An antibody Fv against the copper-sensing repressor CsoR

The surface this antibody covers on CsoR, the copper-sensing transcriptional repressor, is almost entirely helical. A pair of lysines sits at one end, a glycine and several polar side chains occupy the middle, and acidic residues gather near a loop arginine at the other end. All structures and outcomes described here are computed predictions, and none has been measured.

Target sequence: MKKPHIHASHPAVITRLKKANGHLSSTIEMLVEGRTCLDVAQQLQAVENAIHQAKKILIQDHLDHCLEDLLGSVDKDQQNSIEEFKEITRYL

Starting design: VH: QVQLQQPGAEVVKPGASVRLSCKASGYDFDVFYMNWVKQRPGQGLEWIGNIFPDVSEINHNEKFKSKATLTADTSSSTAYMQLSSLTSDDSAVYYCARDNPPDVRVKYWGQGTTLTVSS VL: DVQMTQSPASLSVSVGETVTITCRASENIDNKLAWYQQKQGKSPQLLVYAASKLMAGVPSRFSGSGSGTQYSLKINSLQSEDFGSYYCQHPIDDSSTFGSGTKLEIK

Predicted starting complex, target first:
Amino acid sequence: MKKPHIHASHPAVITRLKKANGHLSSTIEMLVEGRTCLDVAQQLQAVENAIHQAKKILIQDHLDHCLEDLLGSVDKDQQNSIEEFKEITRYL
Amino acid sequence: QVQLQQPGAEVVKPGASVRLSCKASGYDFDVFYMNWVKQRPGQGLEWIGNIFPDVSEINHNEKFKSKATLTADTSSSTAYMQLSSLTSDDSAVYYCARDNPPDVRVKYWGQGTTLTVSS
Amino acid sequence: DVQMTQSPASLSVSVGETVTITCRASENIDNKLAWYQQKQGKSPQLLVYAASKLMAGVPSRFSGSGSGTQYSLKINSLQSEDFGSYYCQHPIDDSSTFGSGTKLEIK
């Protein structure tokens, strides 16, 4: 079994997720304090966006790593298609 | 339930260094910024900087970047600020305060440590 | 960095009066502004966040307003417990700036 390796983006993803965790905890406190549903919904949306961004970074970094491992074994046409696919995933 | 515990007073000599502590309880210490704020007697609040524990992300007010060193110990839920090369201008109350995201609101404050720099 | 200019520096007023404290930012801060009250010998207490949203338990005689670069804290029908110092703050994750403060004193 290969030992895991650490991607350069993993510390940034961890930080984003921890900040989202604190934000969610703060939003729970707002519910307990009886803040309006609109206030709480706005905070929940911000937490969702932060988690989504962390997920995109994680997936894109993993994809970049996998494609770098493959590029030495593919021709230029395949490499161009891989790069285009990689760029398209940034819009998910 | 959230509590930030600070020593009440510290007395130190000019030229020395001091490490102020802030022990947190009642929440997950490593998912919130901890801020440090200075207040000289009869004067206003000055933001010194903050630290996001665990990953040691540190942000400083430029005025304090060479004066204050921020650290955190996640195993003891304690934030630290070391102040170096102390002068009488460093005599003040120092607060720790937890951010309350999202708007970076500072809802929870320690009681403050009164630092006296005296020969 | 955003600079915060708070005025007035002090006010001497009677119970029952209405006061307004202002805070001007050096650039648009998009309602990312908080107001704090500090009574003598005590830690600051958060009153208002996001320029206009009152913290739970804050009396309705307090109100925050403003947009862009100009913000205000208004206290209607001042009570004896309202005397103390008031600070605005522009908080962000990697920087924070307090206003210079307003000392509210009894006449």

Numbering runs sequentially along each chain, without an antibody scheme, and binder residues are labelled heavy or light. At the start, the first and second heavy-chain loops, CDR-H1 and CDR-H2, surround target Lys18 and Lys19. CDR-H3 meets target His23, Ser26, Glu29 and Glu33, while light Tyr49 and Lys53 reach target Arg35 and Asp39. Each variant is built on the running best and compared with it.

The first variant has alanine in place of heavy Val31, and it is superior by the score. Valine rests against target Lys18, Asn21 and Gly22, whereas alanine touches only Asn21. Its neighbours, however, gain: heavy Asp28 hydrogen-bonds to target Asn21, heavy Asp30 lies against target Lys18, and heavy Phe52 reaches target Thr15. The smaller side chain probably lets the loop settle against the helix, outweighing a lost salt bridge between heavy Arg98 and target Glu29. This becomes the running best.

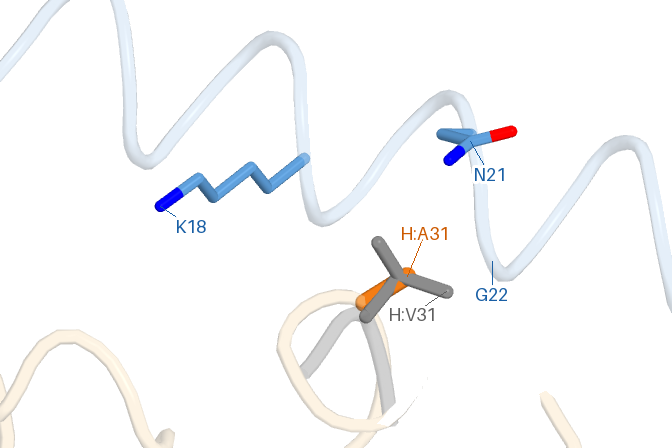
Alanine in place of heavy Val31 beside target Lys18, Asn21 and Gly22, with the old side chain gray, the new one orange and target residues blue. Only one of the repeated predictions is pictured each time, with dashes for its possible hydrogen bonds; a bond that most other predictions lack is treated as absent in the text.

Next come leucine in place of heavy Ala31, aspartate in place of heavy Ser56 and glutamine in place of heavy Lys107. Predicted affinity is lower. Leucine regains contact with target Lys18, but the neighbouring contacts that came with alanine disappear, even as the heavy Arg98 bridge returns. Aspartate loses the serine's hydrogen bond to target Thr15, and glutamine offers only a hydrogen bond to target Glu33 where lysine pairs with both Glu29 and Glu33. Any of these edits could contribute.

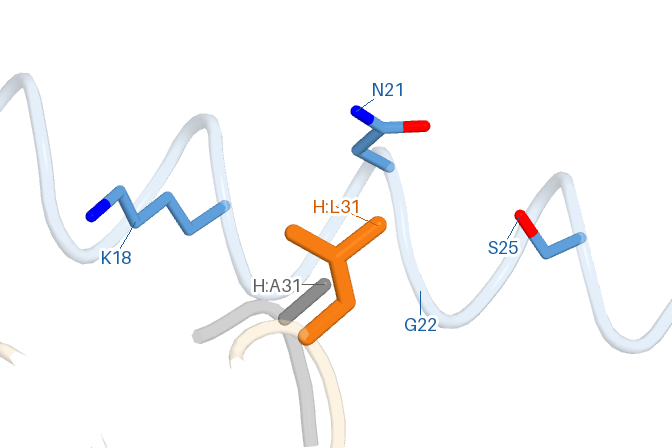
Leucine in place of heavy Ala31, with target Lys18, Asn21, Gly22 and Ser25.

With arginines in place of heavy Asp28 and Asp30, and methionine in place of heavy Ala31, the modelled interaction gets far weaker. The binder can no longer be placed reliably, so there are no new contacts to read. In the running best, these aspartates hydrogen-bond to target Asn21 and form a salt bridge with target Lys18, respectively. Positive charges facing that lysine are a plausible problem, though the methionine's bulk may also matter.

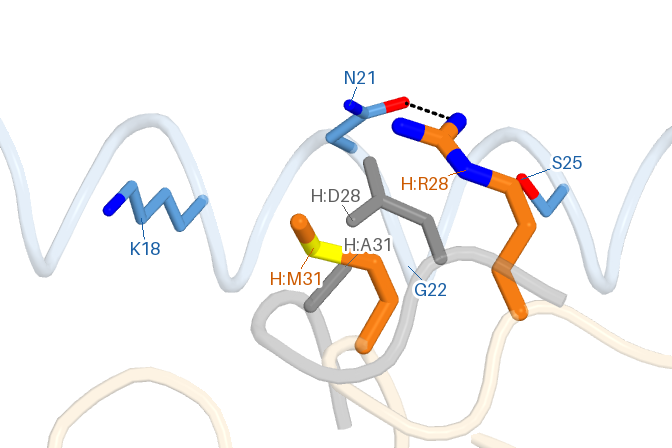
Methionine in place of heavy Ala31 and arginine in place of heavy Asp28, near target Lys18, Asn21, Gly22 and Ser25.

Asparagine in place of heavy Glu57 is expected to hurt. Glutamate forms a salt bridge with target Lys19, while the shorter, neutral amide finds no lasting partner. Since nothing else changes, the charge pair appears to be worth keeping.

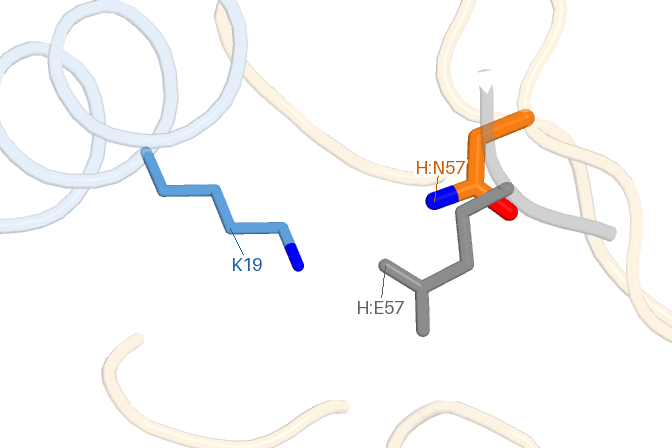
Asparagine in place of heavy Glu57, with target Lys19.

A variant with glutamine in place of heavy Tyr33 and aspartate in place of heavy Phe52 is far inferior by the score, and yields no dependable arrangement of the complex. The tyrosine lies along target Lys19 and hydrogen-bonds to it, and the phenylalanine covers target Thr15, Lys18 and Lys19. Lysine has a long hydrocarbon stem beneath its charge, and these polar replacements presumably cover it much less well than rings do.

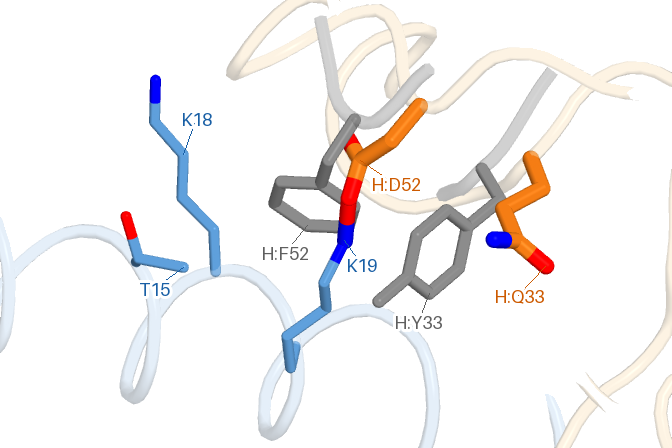
Aspartate in place of heavy Phe52 and glutamine in place of heavy Tyr33, with target Thr15, Lys18 and Lys19.

Threonine in place of heavy Ala31, leucine in place of heavy Pro101 and lysine in place of heavy Tyr108 together leave predicted affinity about the same. Threonine adds contact with target Lys18, while heavy Asp28 loses its bond to target Asn21. Proline sits against target Gly22 and His23, with a backbone hydrogen bond to Ser26; leucine instead leans on target Ser26 and Met30. Lysine gives up the tyrosine's hydrogen bond to target Glu29. Gains and losses may cancel, and none of the edits is kept.

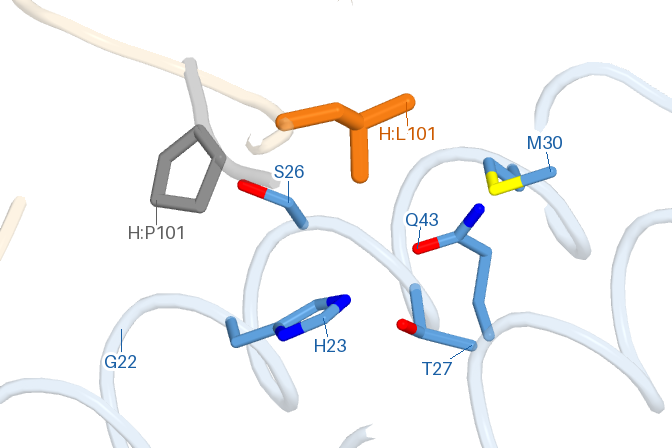
Leucine in place of heavy Pro101, with target Gly22, His23, Ser26 and Met30.

Arginine in place of heavy Pro102 is predicted to be harmful. Proline touches target His23 and Gln43, and arginine retains only His23. Heavy Pro101 also comes off that histidine, and target Glu29 exchanges heavy Lys107 for heavy Arg98 as its partner. These wider shifts suggest that the rigid proline helps shape CDR-H3.

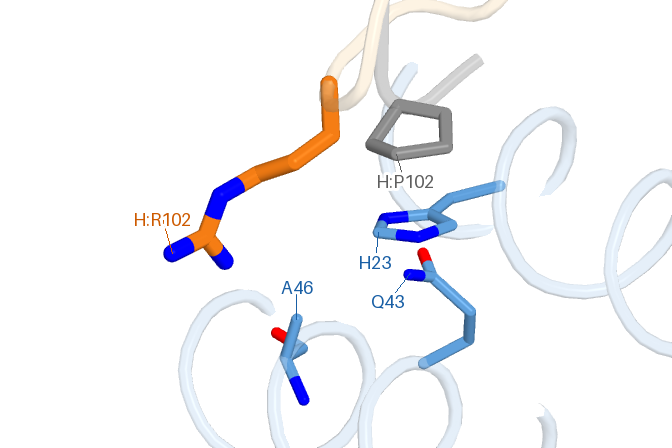
Arginine in place of heavy Pro102, with target His23, Gln43 and Ala46.

Aspartate in place of heavy Tyr33 makes the modelled interaction much weaker. An acid might seem a natural partner for target Lys19, but this one makes no stable contact, so the tyrosine's packing and hydrogen bond both vanish. Heavy Pro101 loses target His23 as well. Reach and ring surface seem to count for more here than opposite charge.

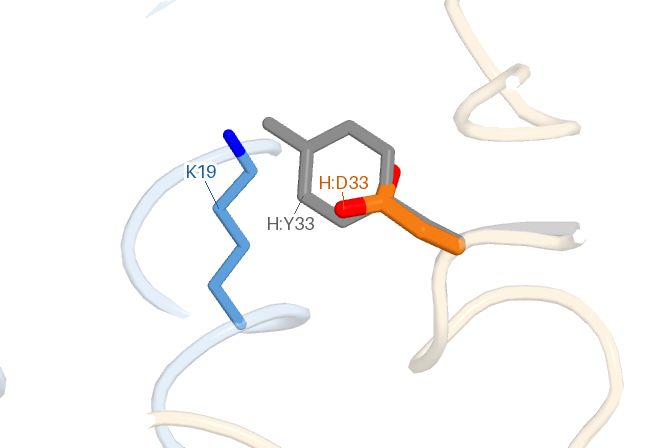
Aspartate in place of heavy Tyr33, with target Lys19.

The next variant carries asparagine in place of heavy Asp28, threonine in place of heavy Tyr33 and aspartate in place of heavy Glu57. It is inferior by the score. The hydrogen bond to target Asn21 fades to a glancing contact, and threonine fails to engage target Lys19, although the shortened acid keeps its salt bridge to that lysine. Losing the tyrosine is a likely cause, but its share cannot be separated from the others.

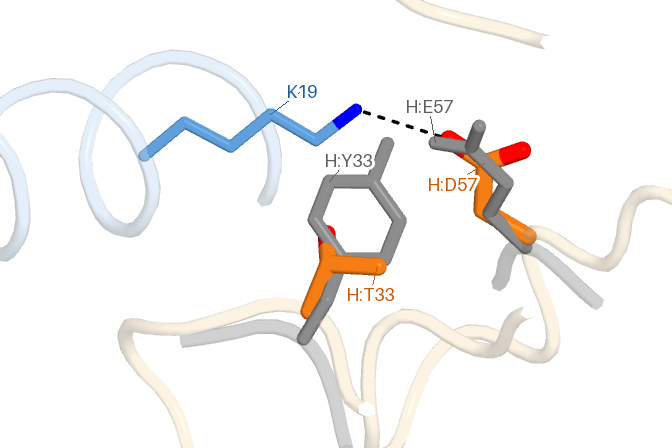
Aspartate in place of heavy Glu57 and threonine in place of heavy Tyr33, with target Lys19.

With leucine in place of heavy Phe52, predicted affinity is far lower, and no trustworthy placement of the binder emerges. Leucine preserves the hydrophobic character, so that alone is apparently insufficient. The broad, flat ring is probably what allows this position to span target Thr15, Lys18 and Lys19.

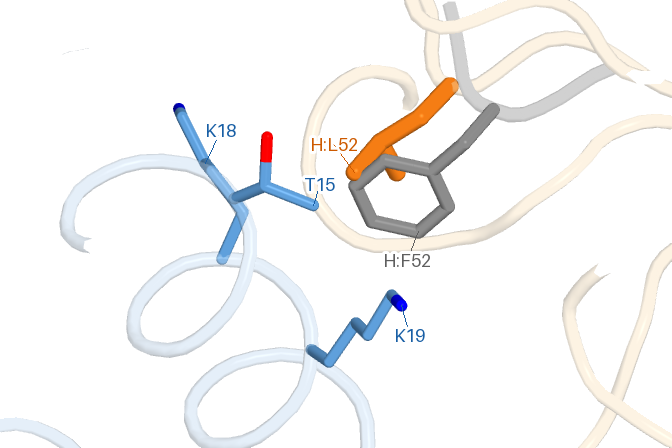
Leucine in place of heavy Phe52, with target Thr15, Lys18 and Lys19.

Tyrosine in place of heavy Asp30 is expected to hurt. The ring still lies against target Lys18 and adds a hydrogen bond to target Asn21, but the aspartate's salt bridge to Lys18 is gone, and heavy Phe52 slips off target Thr15. At this position the lysine seems better served by a negative charge than by another ring.

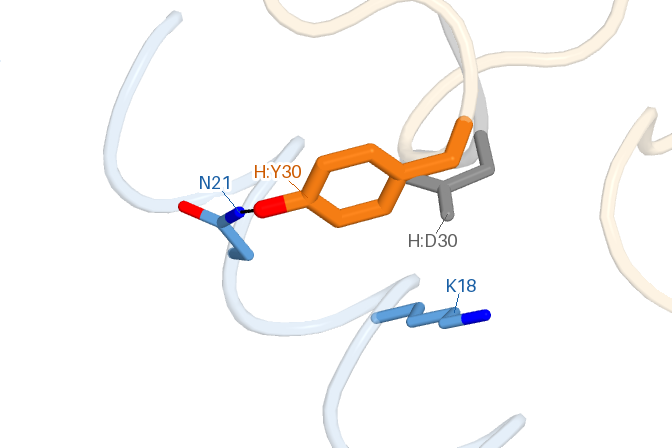
Tyrosine in place of heavy Asp30, with target Lys18 and Asn21.

Then come serine in place of heavy Ala31, glycine in place of heavy Ser56 and phenylalanine in place of heavy Asn100. The modelled interaction gets stronger. Serine stays small while turning a simple contact with target Asn21 into a hydrogen bond. Glycine gives up the bond to target Thr15, and phenylalanine rests against target Ser26 where asparagine hydrogen-bonds to it. Heavy Arg98 regains target Glu29, while light Tyr49 loses its packing against target Arg35. The new hydrogen bond and added ring surface are both plausible benefits, but no edit is isolated. All three pass into the running best.

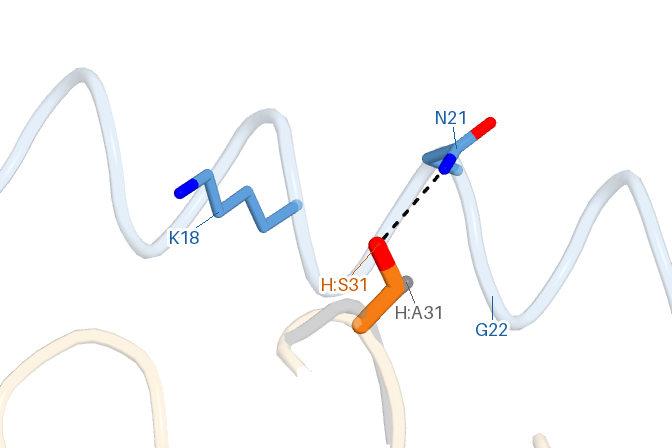
Serine in place of heavy Ala31, with target Lys18, Asn21 and Gly22.

Glutamine in place of heavy Asp103 is predicted to be harmless, but brings no gain. Neither side chain holds a contact with the target, which probably explains the indifference, and a new contact between light Tyr49 and target Met30 makes no evident difference. The aspartate stays.

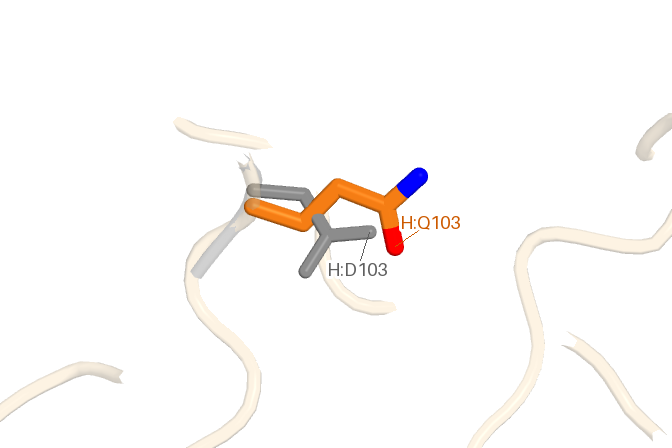
Glutamine in place of heavy Asp103, with no target residue close enough to be drawn.

Arginine in place of heavy Pro102 is tried on the updated running best, and predicted affinity is again lower. This time arginine does not even retain the proline's contact with target His23. Backbone hydrogen bonds from heavy Pro101 to target Ser26 and from light Leu54 to target Arg35 are lost too, although light Tyr49 settles back against Arg35. A penalty in both settings supports a structural role for the proline.

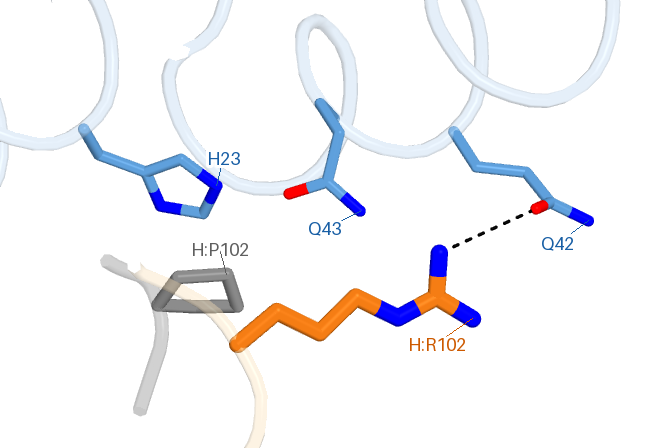
Arginine in place of heavy Pro102, with target His23, Gln42 and Gln43.

Threonine in place of heavy Asp54, together with aspartate in place of heavy Val55, is expected to help. Valine only grazes target Pro11 and Thr15, whereas the new aspartate sits against Thr15 and takes over the hydrogen bond from heavy position 54. Threonine maintains contact with target Lys18, which gains a salt bridge to heavy Asp28. Moving the acid one place along may put both positions to use, though neither edit is tested alone. Both are carried forward.

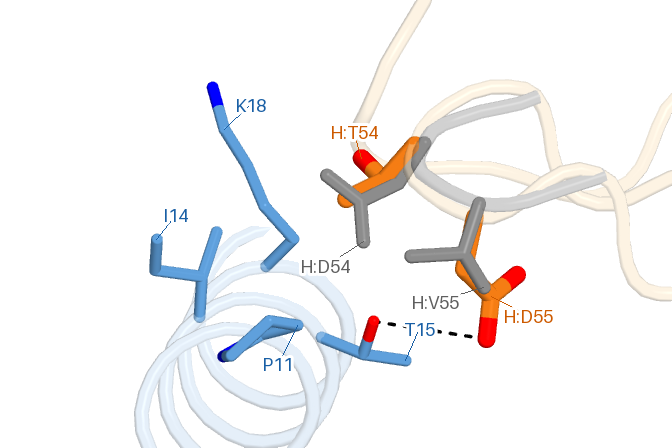
Threonine in place of heavy Asp54 and aspartate in place of heavy Val55, with target Pro11, Ile14, Thr15 and Lys18.

Tyrosine in place of heavy Asp30, now with alanine in place of heavy Arg98, is predicted to be very harmful. Tyrosine touches target Lys18 without pairing with its charge, and alanine cannot replace the salt bridge to target Glu29. Heavy Ser31 and Pro101 lose packing against target Asn21 and Gly22, and light Lys53 loses its bridge to target Asp39. The penalty exceeds that of the tyrosine alone, which hints that the arginine matters, although the surrounding design has also changed.

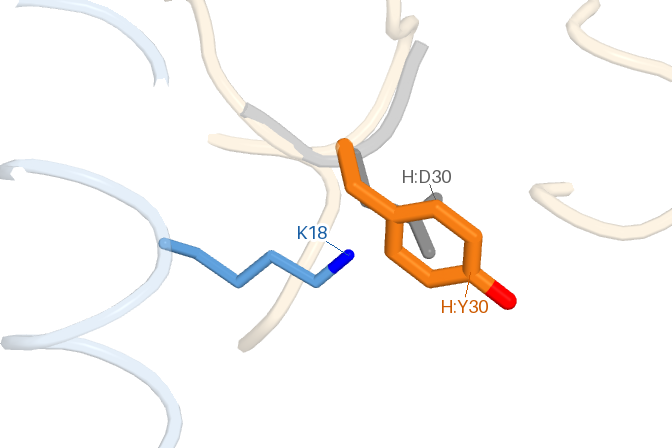
Tyrosine in place of heavy Asp30, with target Lys18.

The overall best design has serine in place of Val31, threonine in place of Asp54, aspartate in place of Val55, glycine in place of Ser56 and phenylalanine in place of Asn100, all on the heavy chain. It is far superior to the start by the score, and its interface is predicted with moderate confidence.

Final design: VH: QVQLQQPGAEVVKPGASVRLSCKASGYDFDSFYMNWVKQRPGQGLEWIGNIFPTDGEINHNEKFKSKATLTADTSSSTAYMQLSSLTSDDSAVYYCARDFPPDVRVKYWGQGTTLTVSS VL: DVQMTQSPASLSVSVGETVTITCRASENIDNKLAWYQQKQGKSPQLLVYAASKLMAGVPSRFSGSGSGTQYSLKINSLQSEDFGSYYCQHPIDDSSTFGSGTKLEIK

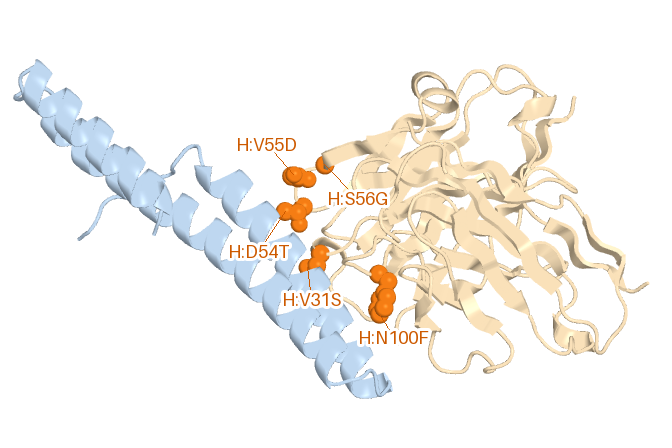
The final complex, with the target pale blue, the binder pale orange and side chains that differ from the start as orange spheres.

The predictions favor a binder that meets target Lys18 and Lys19 with both rings and acids, each in its own place. Heavy Tyr33 and Phe52 supply the aromatic surface, while heavy Asp30 and Glu57, joined by Asp28, supply the salt bridges. Heavy position 31 does best small, with serine able to bond to target Asn21. Heavy Thr54 and Asp55 are favored as a pair beside target Lys18 and Thr15.

Further along, the favored design keeps heavy Pro101 and Pro102 against target His23 and lays heavy Phe100 over target Ser26 and Glu29, though that ring is supported only in combination with other edits. Positive side chains face the acidic end: heavy Arg98 and Lys107 at target Glu29, heavy Lys107 also at target Glu33, and light Lys53 at target Asp39. The predictions argue against replacing either ring at the lysines with a smaller side chain, removing or reversing the negative charges paired with those lysines, or exchanging heavy Pro102 for arginine. More tentatively, they also disfavor long side chains at heavy position 31 and the loss of positive charge opposite the target's glutamates.